The target is a NifU-like protein from Mycoplasmatota, or possibly one domain of it.

Target sequence: MNYSNALIRRQIIIDYYQNPKNFIKEPISDPNYKVIKTKSDSCADQFDLYLLIKDDLLVDLKFSGSGCIISQTTFDFLSKYLINKKLDEVKKLLSAYLEFIFKDVKNPLLAEEFDIFSSVHMQSNRIICATINAKALNEYLTKE

Its binding site is largely helical, a nonpolar patch bordered by charged side chains. The binder is a 68-residue miniprotein that faces it with two helices and their connecting loop.

Starting binder: NRDVRFMTIEELEREMRELREMMRSIREALRRLRSSGGHPEFARYLISLYFRIRRQFREAEREYIRQL

Co-folded model of the target and the binder:
């Protein structure tokens, strides 16, 4: 497995937490964005997801709120791979990601760099954090 | 993030070994990303991380030499 060095994985997580790409401080007020509110089952994490969908394409994905370093970082990292994909591909990527987090099951659809999160499945509290935003997005897209 | 001026020679040797191993791991990751067509933003990030780790290694190395 690439990224087996725990110090590297930890540093990557910290760096992405400090300099996120798609985690935003201010809510998006543009009415063309769909807003999804996440619910906390076992933790205080609260996020809103902002989706811009045009012609079955996820043109933009942002999120705001507060939560643990894992919940913010994993979704920020994942979001890079979802933007500019067709919704059916986004759903496939989300399913592959969730299976990877829950069961450590590798899928060719997931880029190798997702291995930085390979240890999350060993800790149930981290599984919750790593999946709260992805589950909410996947549930929304599946009902559509 | 540790201040190398307060490390013993043995601690510095360990730190240098760890940093060297981290640099090797990052170089391997970059080689695989190049061949597999990995995400360009992540590749740029790993390059910056590599040079940050190299600076830490050089700082530890300078202090190690100073203590000899």
């Amino acid at each position: 497995m690439n990224y087996s060095n725990a110090l590297i994985r930890r540093q990557i997580i910290i760096d992405y937490y400090q300099n996120p790409k798609n985690f935003i401080k201010e809510p998006i007020s543009d009415p063309n964005y769909k807003v999804i509110k996440t619910k906390s089952d076992s933790c205080a994490d609260q996020f809103d997801l902002y989706l811009l969908i045009k012609d079955d394409l996820l043109v933009d994905l942002k999120f705001s709120g507060s939560g643990c370093i894992i919940s913010q970082t994993t979704f920020d990292f994942l979001s890079k791979y979802l933007i500019n994909k067709k919704l059916d591909e986004v759903k496939k990527l989300l399913s592959a990601y969730l299976e990877f987090i829950f069961k450590d099951v590798k899928n060719p659809l997931l880029a190798e760099e997702f291995d930085i999160f390979s240890s999350v499945h060993m800790q149930s509290n981290r599984i919750i954090c790593a999946t709260i935003n992805a589950k909410a997005l996947n549930e929304y897209l599946t009902k559509e | 993030n540790r201040d190398v001026r307060f490390m013993t020679i043995e601690e510095l040797e360990r730190e240098m070994r760890e940093l060297r191993e981290m640099m090797r791991s990052i170089r391997e990751a970059l080689r695989r990303l190049r061949s597999s067509g990995g995400h360009p933003e992540f590749a740029r990030y790993l390059i910056s991380l590599y040079f940050r780790i190299r600076r830490q290694f050089r700082e530890a190395e300078r202090e190690y030499i100073r203590q000899l």

On the binder's first helix, Met22 and Ile26 meet target Ile8, and Arg32 pairs with target Glu112. On its second, Phe42 and Tyr45 cover target Ile12 and Tyr16, and Arg52 pairs with target Asp15.

All structures and binding effects here are computed, and none is measured. Each variant is made from the baseline, the best design so far, and its substitutions are kept only if it improves on that baseline. Substituted residues always belong to the binder, and the partners they touch belong to the target.

## Variant 1: I26V+E41D+L49A

Ile26 rests on target Ile8, while Glu41 hydrogen-bonds to Tyr16 and pairs with Lys21 and Lys80. Leu49, on the second helix, grazes Ile8, Gln11, Ile12 and Asp15. Set against the baseline, the variant is predicted to bind far less well. No reliable bound arrangement emerges. All three side chains shorten, so lost reach is plausible, but none can be singled out.

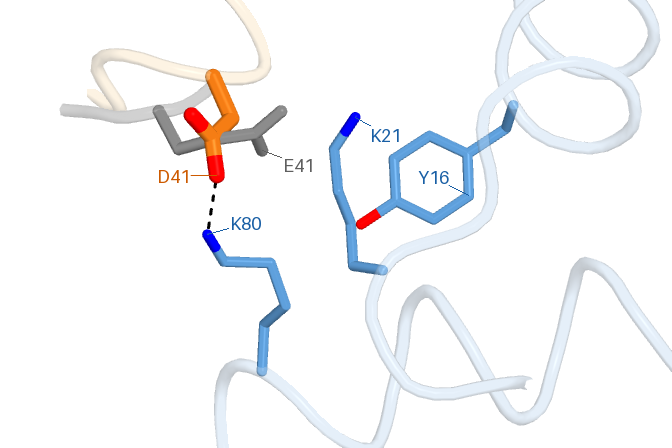
E41D beside target Tyr16, Lys21 and Lys80, with the old side chain gray, the new one orange and target residues blue. Throughout, dashed lines are the polar contacts of just the one model drawn; the text goes by what most predictions agree on, which may be fewer bonds.

## Variant 2: L49K

Lysine replaces Leu49, which lightly touches the target helix bearing Ile8 and Ile12. The variant is expected to lose much of its affinity, and it cannot be placed with confidence. A charge beside those isoleucines is probably costly to shield from water.

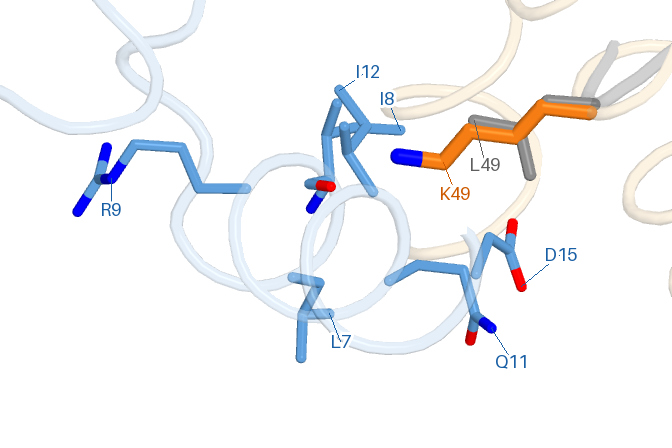
L49K overlaid on the earlier pose, near target Ile8, Gln11, Ile12 and Asp15.

## Variant 3: I26V

Ile26, lying against target Ile8, loses one carbon. Predicted recognition of the target is better, and this becomes the baseline. Val26 still rests on Ile8, so the contacts do not explain the gain. The loss in variant 1 now points toward E41D, L49A or the combination.

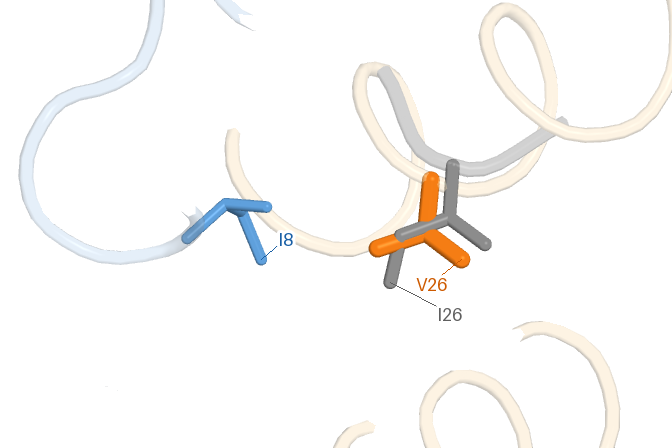
I26V beside target Ile8.

## Variant 4: H39Q+L46V+R52H

Loop residue His39 lies against target Lys80 and Tyr81. On the second helix, Leu46 brushes Tyr3 and Arg52 pairs with Asp15. If these substitutions are applied, predicted binding drops sharply, leaving no dependable complex. Histidine is short and mostly neutral, so losing the Asp15 salt bridge may contribute.

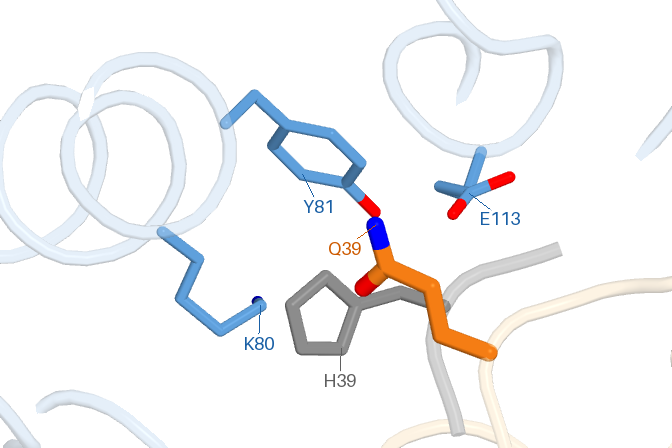
H39Q overlaid on the earlier pose, near target Lys80, Tyr81 and Glu113.

## Variant 5: F42D+R52A+I53Q

Phe42 nestles among target Tyr3, Ile12, Tyr16, Phe77 and Glu113, Arg52 pairs with Asp15, and Ile53 grazes Ile8. Modelled binding proves far inferior to the baseline's, with no convincing placement. Aspartate would bring charge into a largely nonpolar pocket, though either other change could also matter.

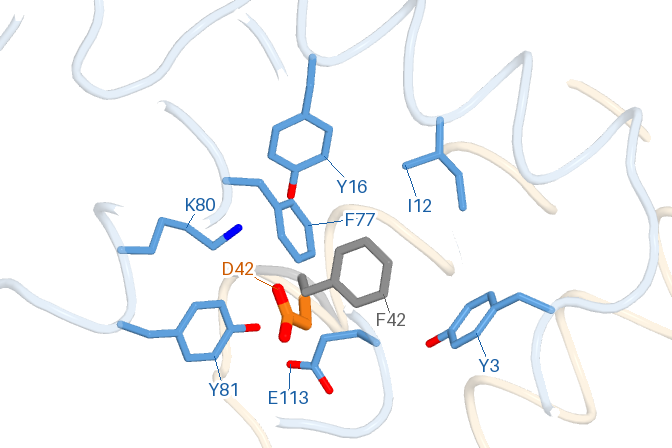
F42D overlaid on the earlier pose, near target Ile12, Tyr16, Phe77 and Glu113.

## Variant 6: V26F+E41K+I53L

Val26 and, more faintly, Ile53 touch target Ile8, while Glu41 engages Tyr16, Lys21 and Lys80. This variant is predicted to lose affinity heavily, and its position on the target is uncertain. Lys41 could repel the target lysines, and Phe26 could crowd Ile8.

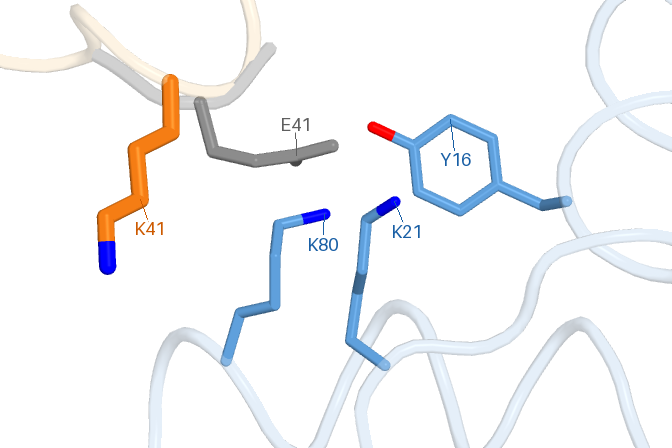
E41K overlaid on the earlier pose, near target Tyr16, Lys21 and Lys80.

## Variant 7: E18D+H39D+L68A

Glu18, on the first helix, touches target Leu7, His39 meets Lys80 and Tyr81, and terminal Leu68 has no steady partner. Computed recognition improves, and all three substitutions carry forward. Asp18 still touches Leu7, and Ala68 remains free. Asp39 forms a salt bridge with Lys80, a possible source of the gain, although it sits near the like-charged Glu113 and binder Glu41 loses its hydrogen bond to Tyr16.

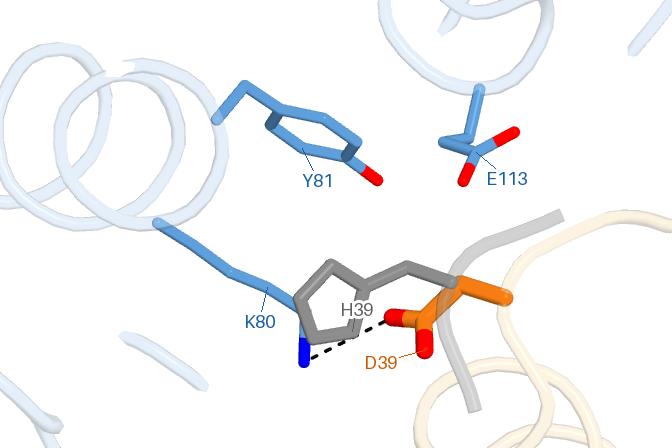
H39D beside target Lys80, Tyr81 and Glu113.

## Variant 8: M22R+L46S+R52E

Met22 covers target Leu7 and Ile8, Leu46 skims Tyr3 and Ile12, and Arg52 pairs with Asp15. With these substitutions, binding is expected to fall steeply. No trustworthy complex forms in the model. Two nonpolar side chains turn polar and Glu52 would face another acid, any of which could hurt.

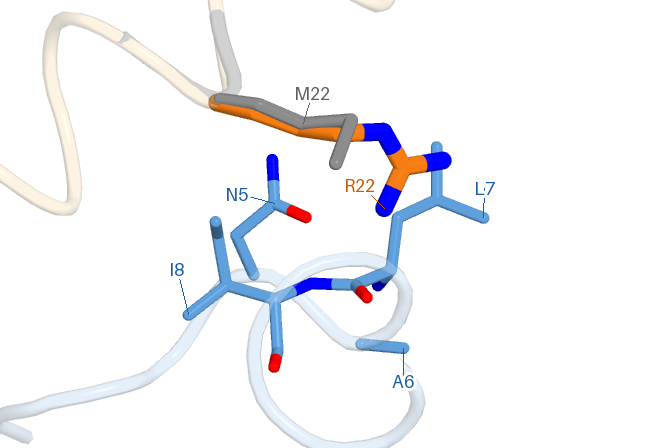
M22R overlaid on the earlier pose, near target Leu7 and Ile8.

## Variant 9: E21S+S25Y+F42R

On the first helix, Glu21 grazes target Asn5 and Ser25 rests against it, while Phe42 fills the pocket by Tyr16 and Phe77. Compared with the baseline, predicted binding is far weaker, and the binder finds no settled position. Arginine probably suits that pocket poorly, and Tyr25 may be too bulky.

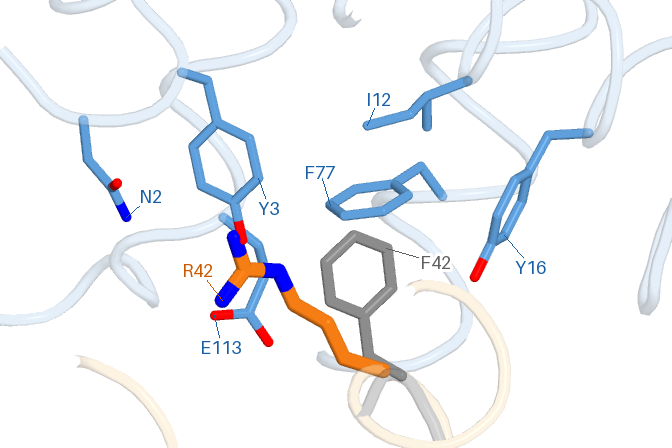
F42R overlaid on the earlier pose, near target Ile12, Tyr16 and Phe77.

## Variant 10: M22E+R32K+F42V

Met22 lies on target Leu7 and Ile8, Arg32 meets Asn2 and Glu112, and Phe42 occupies its pocket. A large loss of affinity is predicted, with no reliable structure to inspect. Valine is nonpolar but may underfill the pocket, while Glu22 would put an acid against hydrocarbon.

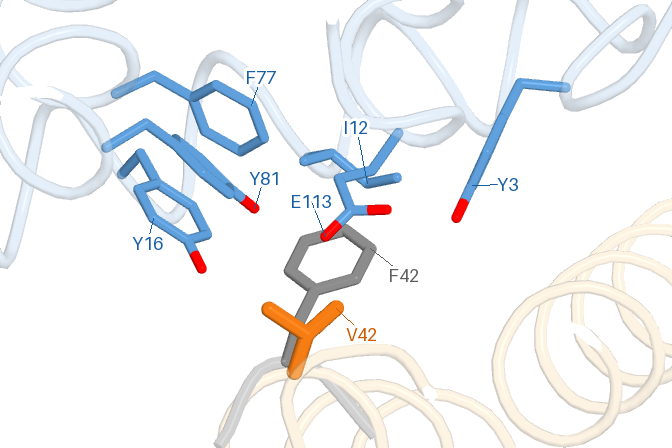
F42V overlaid on the earlier pose, near target Ile12, Tyr16 and Phe77.

## Variant 11: V26H+R32E+F42Y

Val26 touches target Ile8, Arg32 pairs with Glu112, and Phe42 sits against Tyr16 and Phe77. Modelled recognition is far poorer, and the bound arrangement is unresolved. Charge reversal beside Glu112 or a polar ring on Ile8 could suffice, so tyrosine's extra hydroxyl cannot be judged separately.

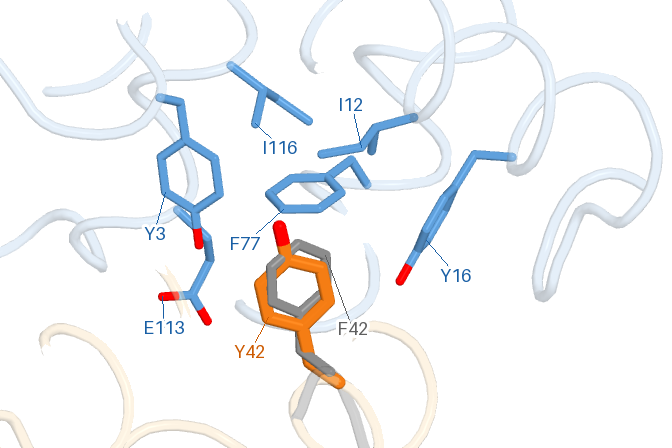
F42Y overlaid on the earlier pose, near target Tyr16, Phe77, Glu113 and Ile116.

## Variant 12: A29M+S36A+I65R

Ala29, on the first helix, touches target Tyr3, while Ser36 and Ile65 have no steady partners. If these substitutions are made, predicted binding goes up, giving a new baseline.

Met29 reaches target Ile12, Ala36 meets Glu112, and Arg65 stays unengaged. Binder Ser25 and Leu49 now settle on Ile8, and binder Leu33 on Glu113, while contacts of binder Arg32 with Asn2 and Phe42 with Tyr3 disappear. Fuller nonpolar packing is a likely reason, though no substitution is tested alone.

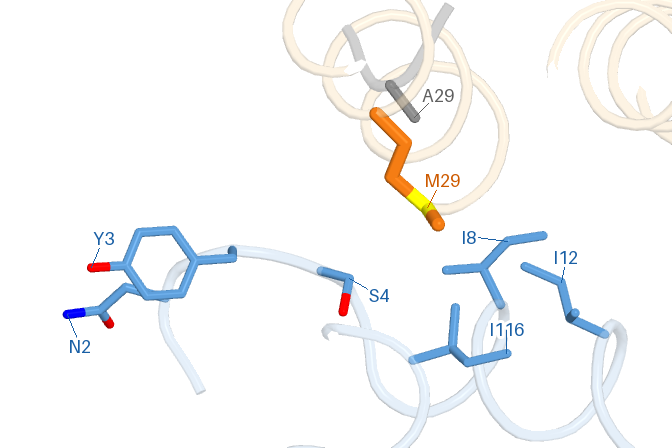
A29M beside target Tyr3, Ile8, Ile12 and Ile116.

## Variant 13: M22K

Lysine replaces Met22 over target Leu7 and Ile8. Predicted binding is about the same as the baseline's, so methionine stays. Lys22 keeps both contacts, although binder residues 18, 25 and 29 lose some packing. Its carbon chain probably stands in for methionine while its charged tip reaches water. The losses with M22R and M22E may therefore owe much to their companions.

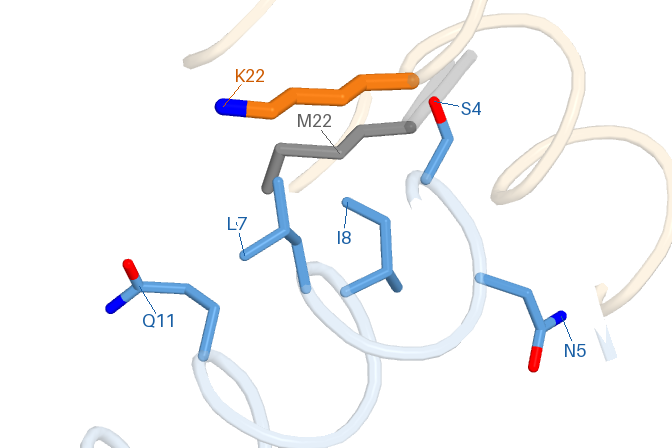
M22K beside target Leu7, Ile8 and Gln11.

## Variant 14: E21G+S25A+D39N

Glu21 now has no steady partner, Ser25 touches target Ile8, and Asp39 pairs with Lys80 close to Glu113. The variant is expected to gain affinity and becomes the baseline.

Gly21 grazes target Ser4, Ala25 rests on it, and Asn39 hydrogen-bonds to Tyr81. Binder Asp18 gains a hydrogen bond to Tyr3 and Met29 reaches Ile116, while binder Glu41 loses its Lys80 salt bridge and Leu49 loosens from Ile8 and Ile12. Relief of repulsion near Glu113 may help, as may smaller side chains near Ser4.

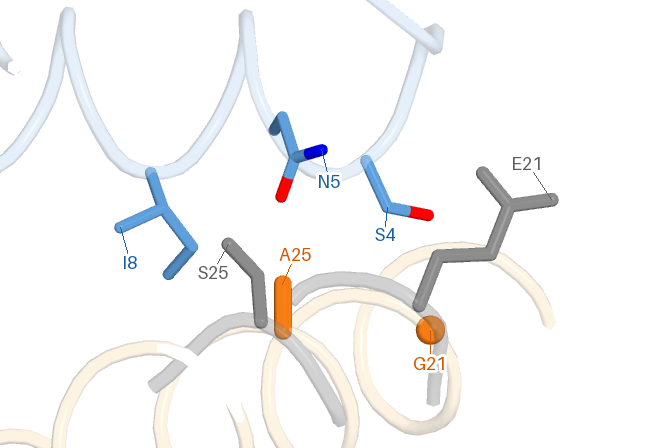
S25A and E21G beside target Ser4, Asn5 and Ile8.

## Variant 15: L46N

Leu46 only skims target Ile12. With asparagine there, predicted recognition is far poorer. Asn46 has no steady partner, binder Ala25 leaves Ser4, and Met29 leaves Ile8 and Ile12. Leucine probably supports the packing of the binder's helices, consistent with the losses in variants containing L46V and L46S. A light contact can thus conceal an important residue.

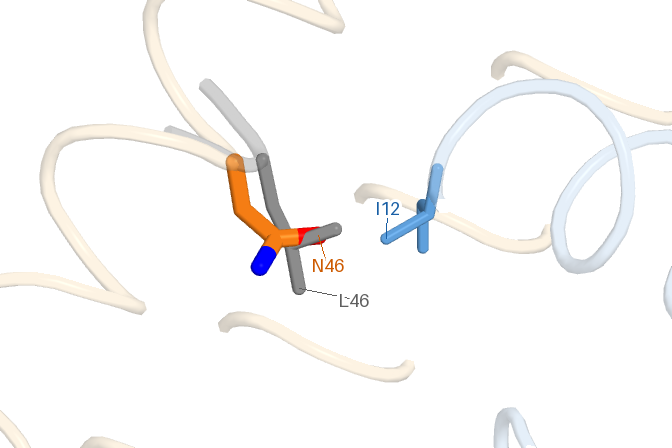
L46N beside target Ile12.

## Variant 16: L33I+L49M+I53S

Leu33, on the first helix, lies along target Glu112 and Glu113, while Leu49 and Ile53 both graze Ile8. Applying these substitutions sends computed binding far down. Ile33 keeps only Glu113, Ser53 disengages, and binder Asn39 loses its hydrogen bond to Tyr81. Met49 gains packing against Ile8 and Gln11, but binder Met29 leaves Ile12, suggesting that the new contacts come with a poorer overall fit.

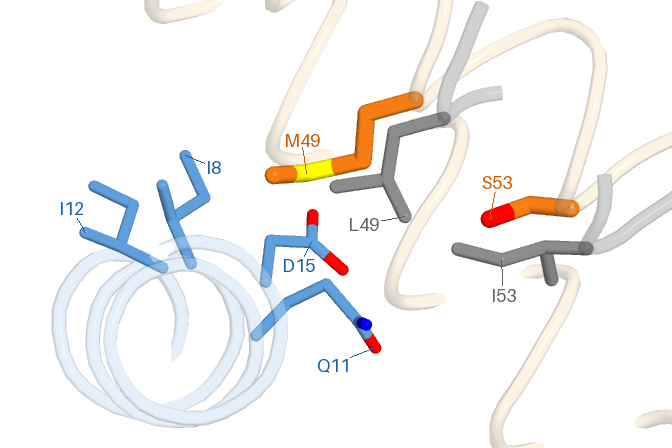
L49M and I53S beside target Ile8, Gln11, Ile12 and Asp15.

## Variant 17: D18P+R32V+I53L

Asp18 hydrogen-bonds to target Tyr3 and touches Leu7, Arg32 pairs with Glu112 and Asp115, and Ile53 brushes Ile8. Against the baseline, modelled binding is far inferior. Pro18 merely grazes Leu7, Val32 touches Glu112 without any salt bridge, and Leu53 still brushes Ile8. The lost polar contacts are likely causes, and proline may also distort the helix.

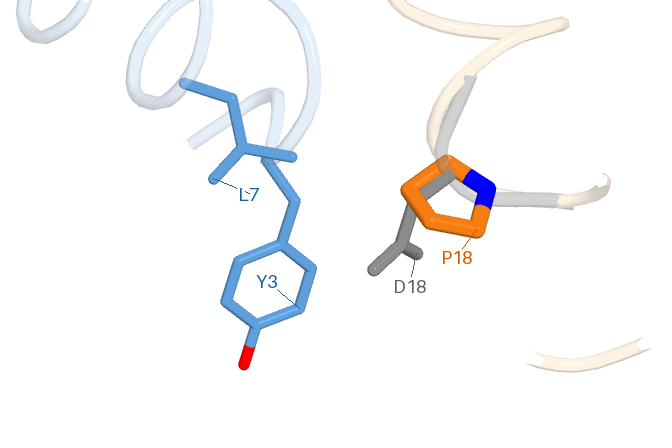
D18P beside target Tyr3 and Leu7.

## Variant 18: L33T+R52Q+I53L

Leu33 rests on target Glu112 and Glu113, Arg52 pairs with Asp15, and Ile53 skims Ile8. This variant is predicted to lose affinity. Thr33 only just reaches Glu113, Gln52 has no steady partner, and binder Ala36 leaves Glu112, while Leu53 keeps its faint contact. Thinner packing and the missing salt bridge may share responsibility.

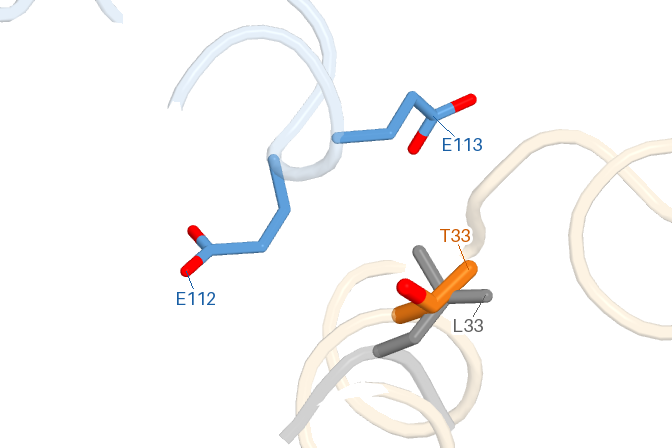
L33T beside target Glu112 and Glu113.

## Variant 19: D18E

Asp18, which touches target Leu7 and hydrogen-bonds to Tyr3, grows by one carbon. Predicted recognition is essentially intact, and the baseline stays. Glu18 touches both partners without the hydrogen bond, and binder Ala25 gains contact with Asn5, so that bond appears dispensable.

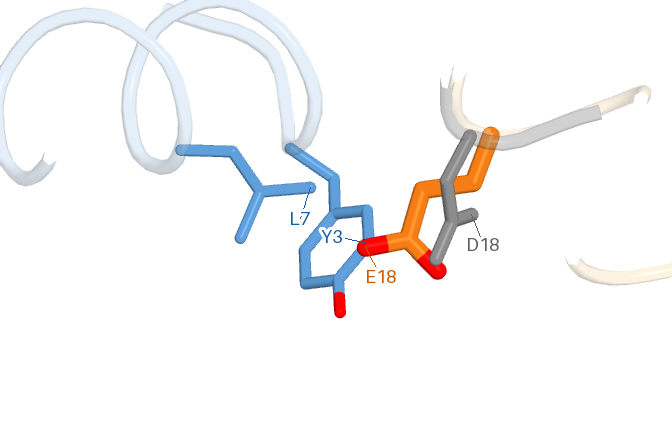
D18E beside target Tyr3 and Leu7.

## The resulting design

The best design is variant 14, predicted to bind far better than the start, with a confidently modelled interface. It carries E18D+E21G+S25A+I26V+A29M+S36A+H39N+I65R+L68A.

Final binder: NRDVRFMTIEELEREMRDLRGMMRAVREMLRRLRSAGGNPEFARYLISLYFRIRRQFREAEREYRRQA

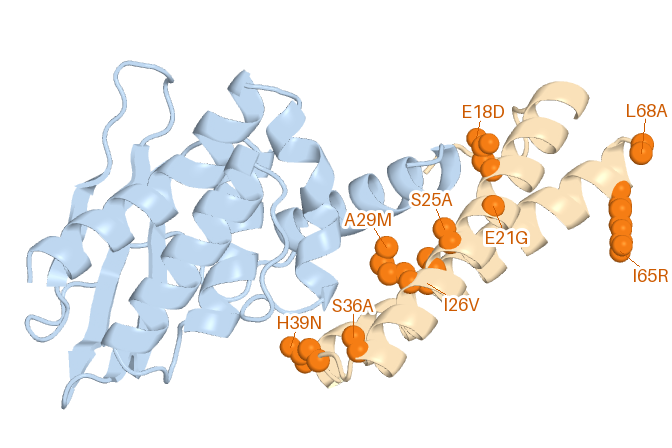
The final complex, with the target pale blue, the binder pale orange and side chains that differ from the start as orange spheres.

The predictions favor nonpolar cover over target Leu7, Ile8, Ile12, Tyr16, Phe77 and Ile116, supplied by binder Met22, Val26, Met29, Phe42 and Tyr45. Valine outperforms isoleucine at 26, and position 22 tolerates lysine. Every replacement of Phe42 fares badly, though always alongside other substitutions.

Around that core, they favor binder Arg32 facing target Glu112 and Asp115, Arg52 facing target Asp15, and Leu33 lying along target Glu112 and Glu113. Either acid serves at binder position 18. Small residues at 21, 25 and 36 and a neutral hydrogen-bonding residue at 39 accompany gains, but only in combinations.

The clearest things to avoid are a polar residue such as asparagine at binder position 46 and a charged one such as lysine at 49, where leucine is favored despite its light contact with the target. Less directly, the predictions also argue against bulk at 25 or 26, proline at 18, and reversed charges at 32, 41 or 52.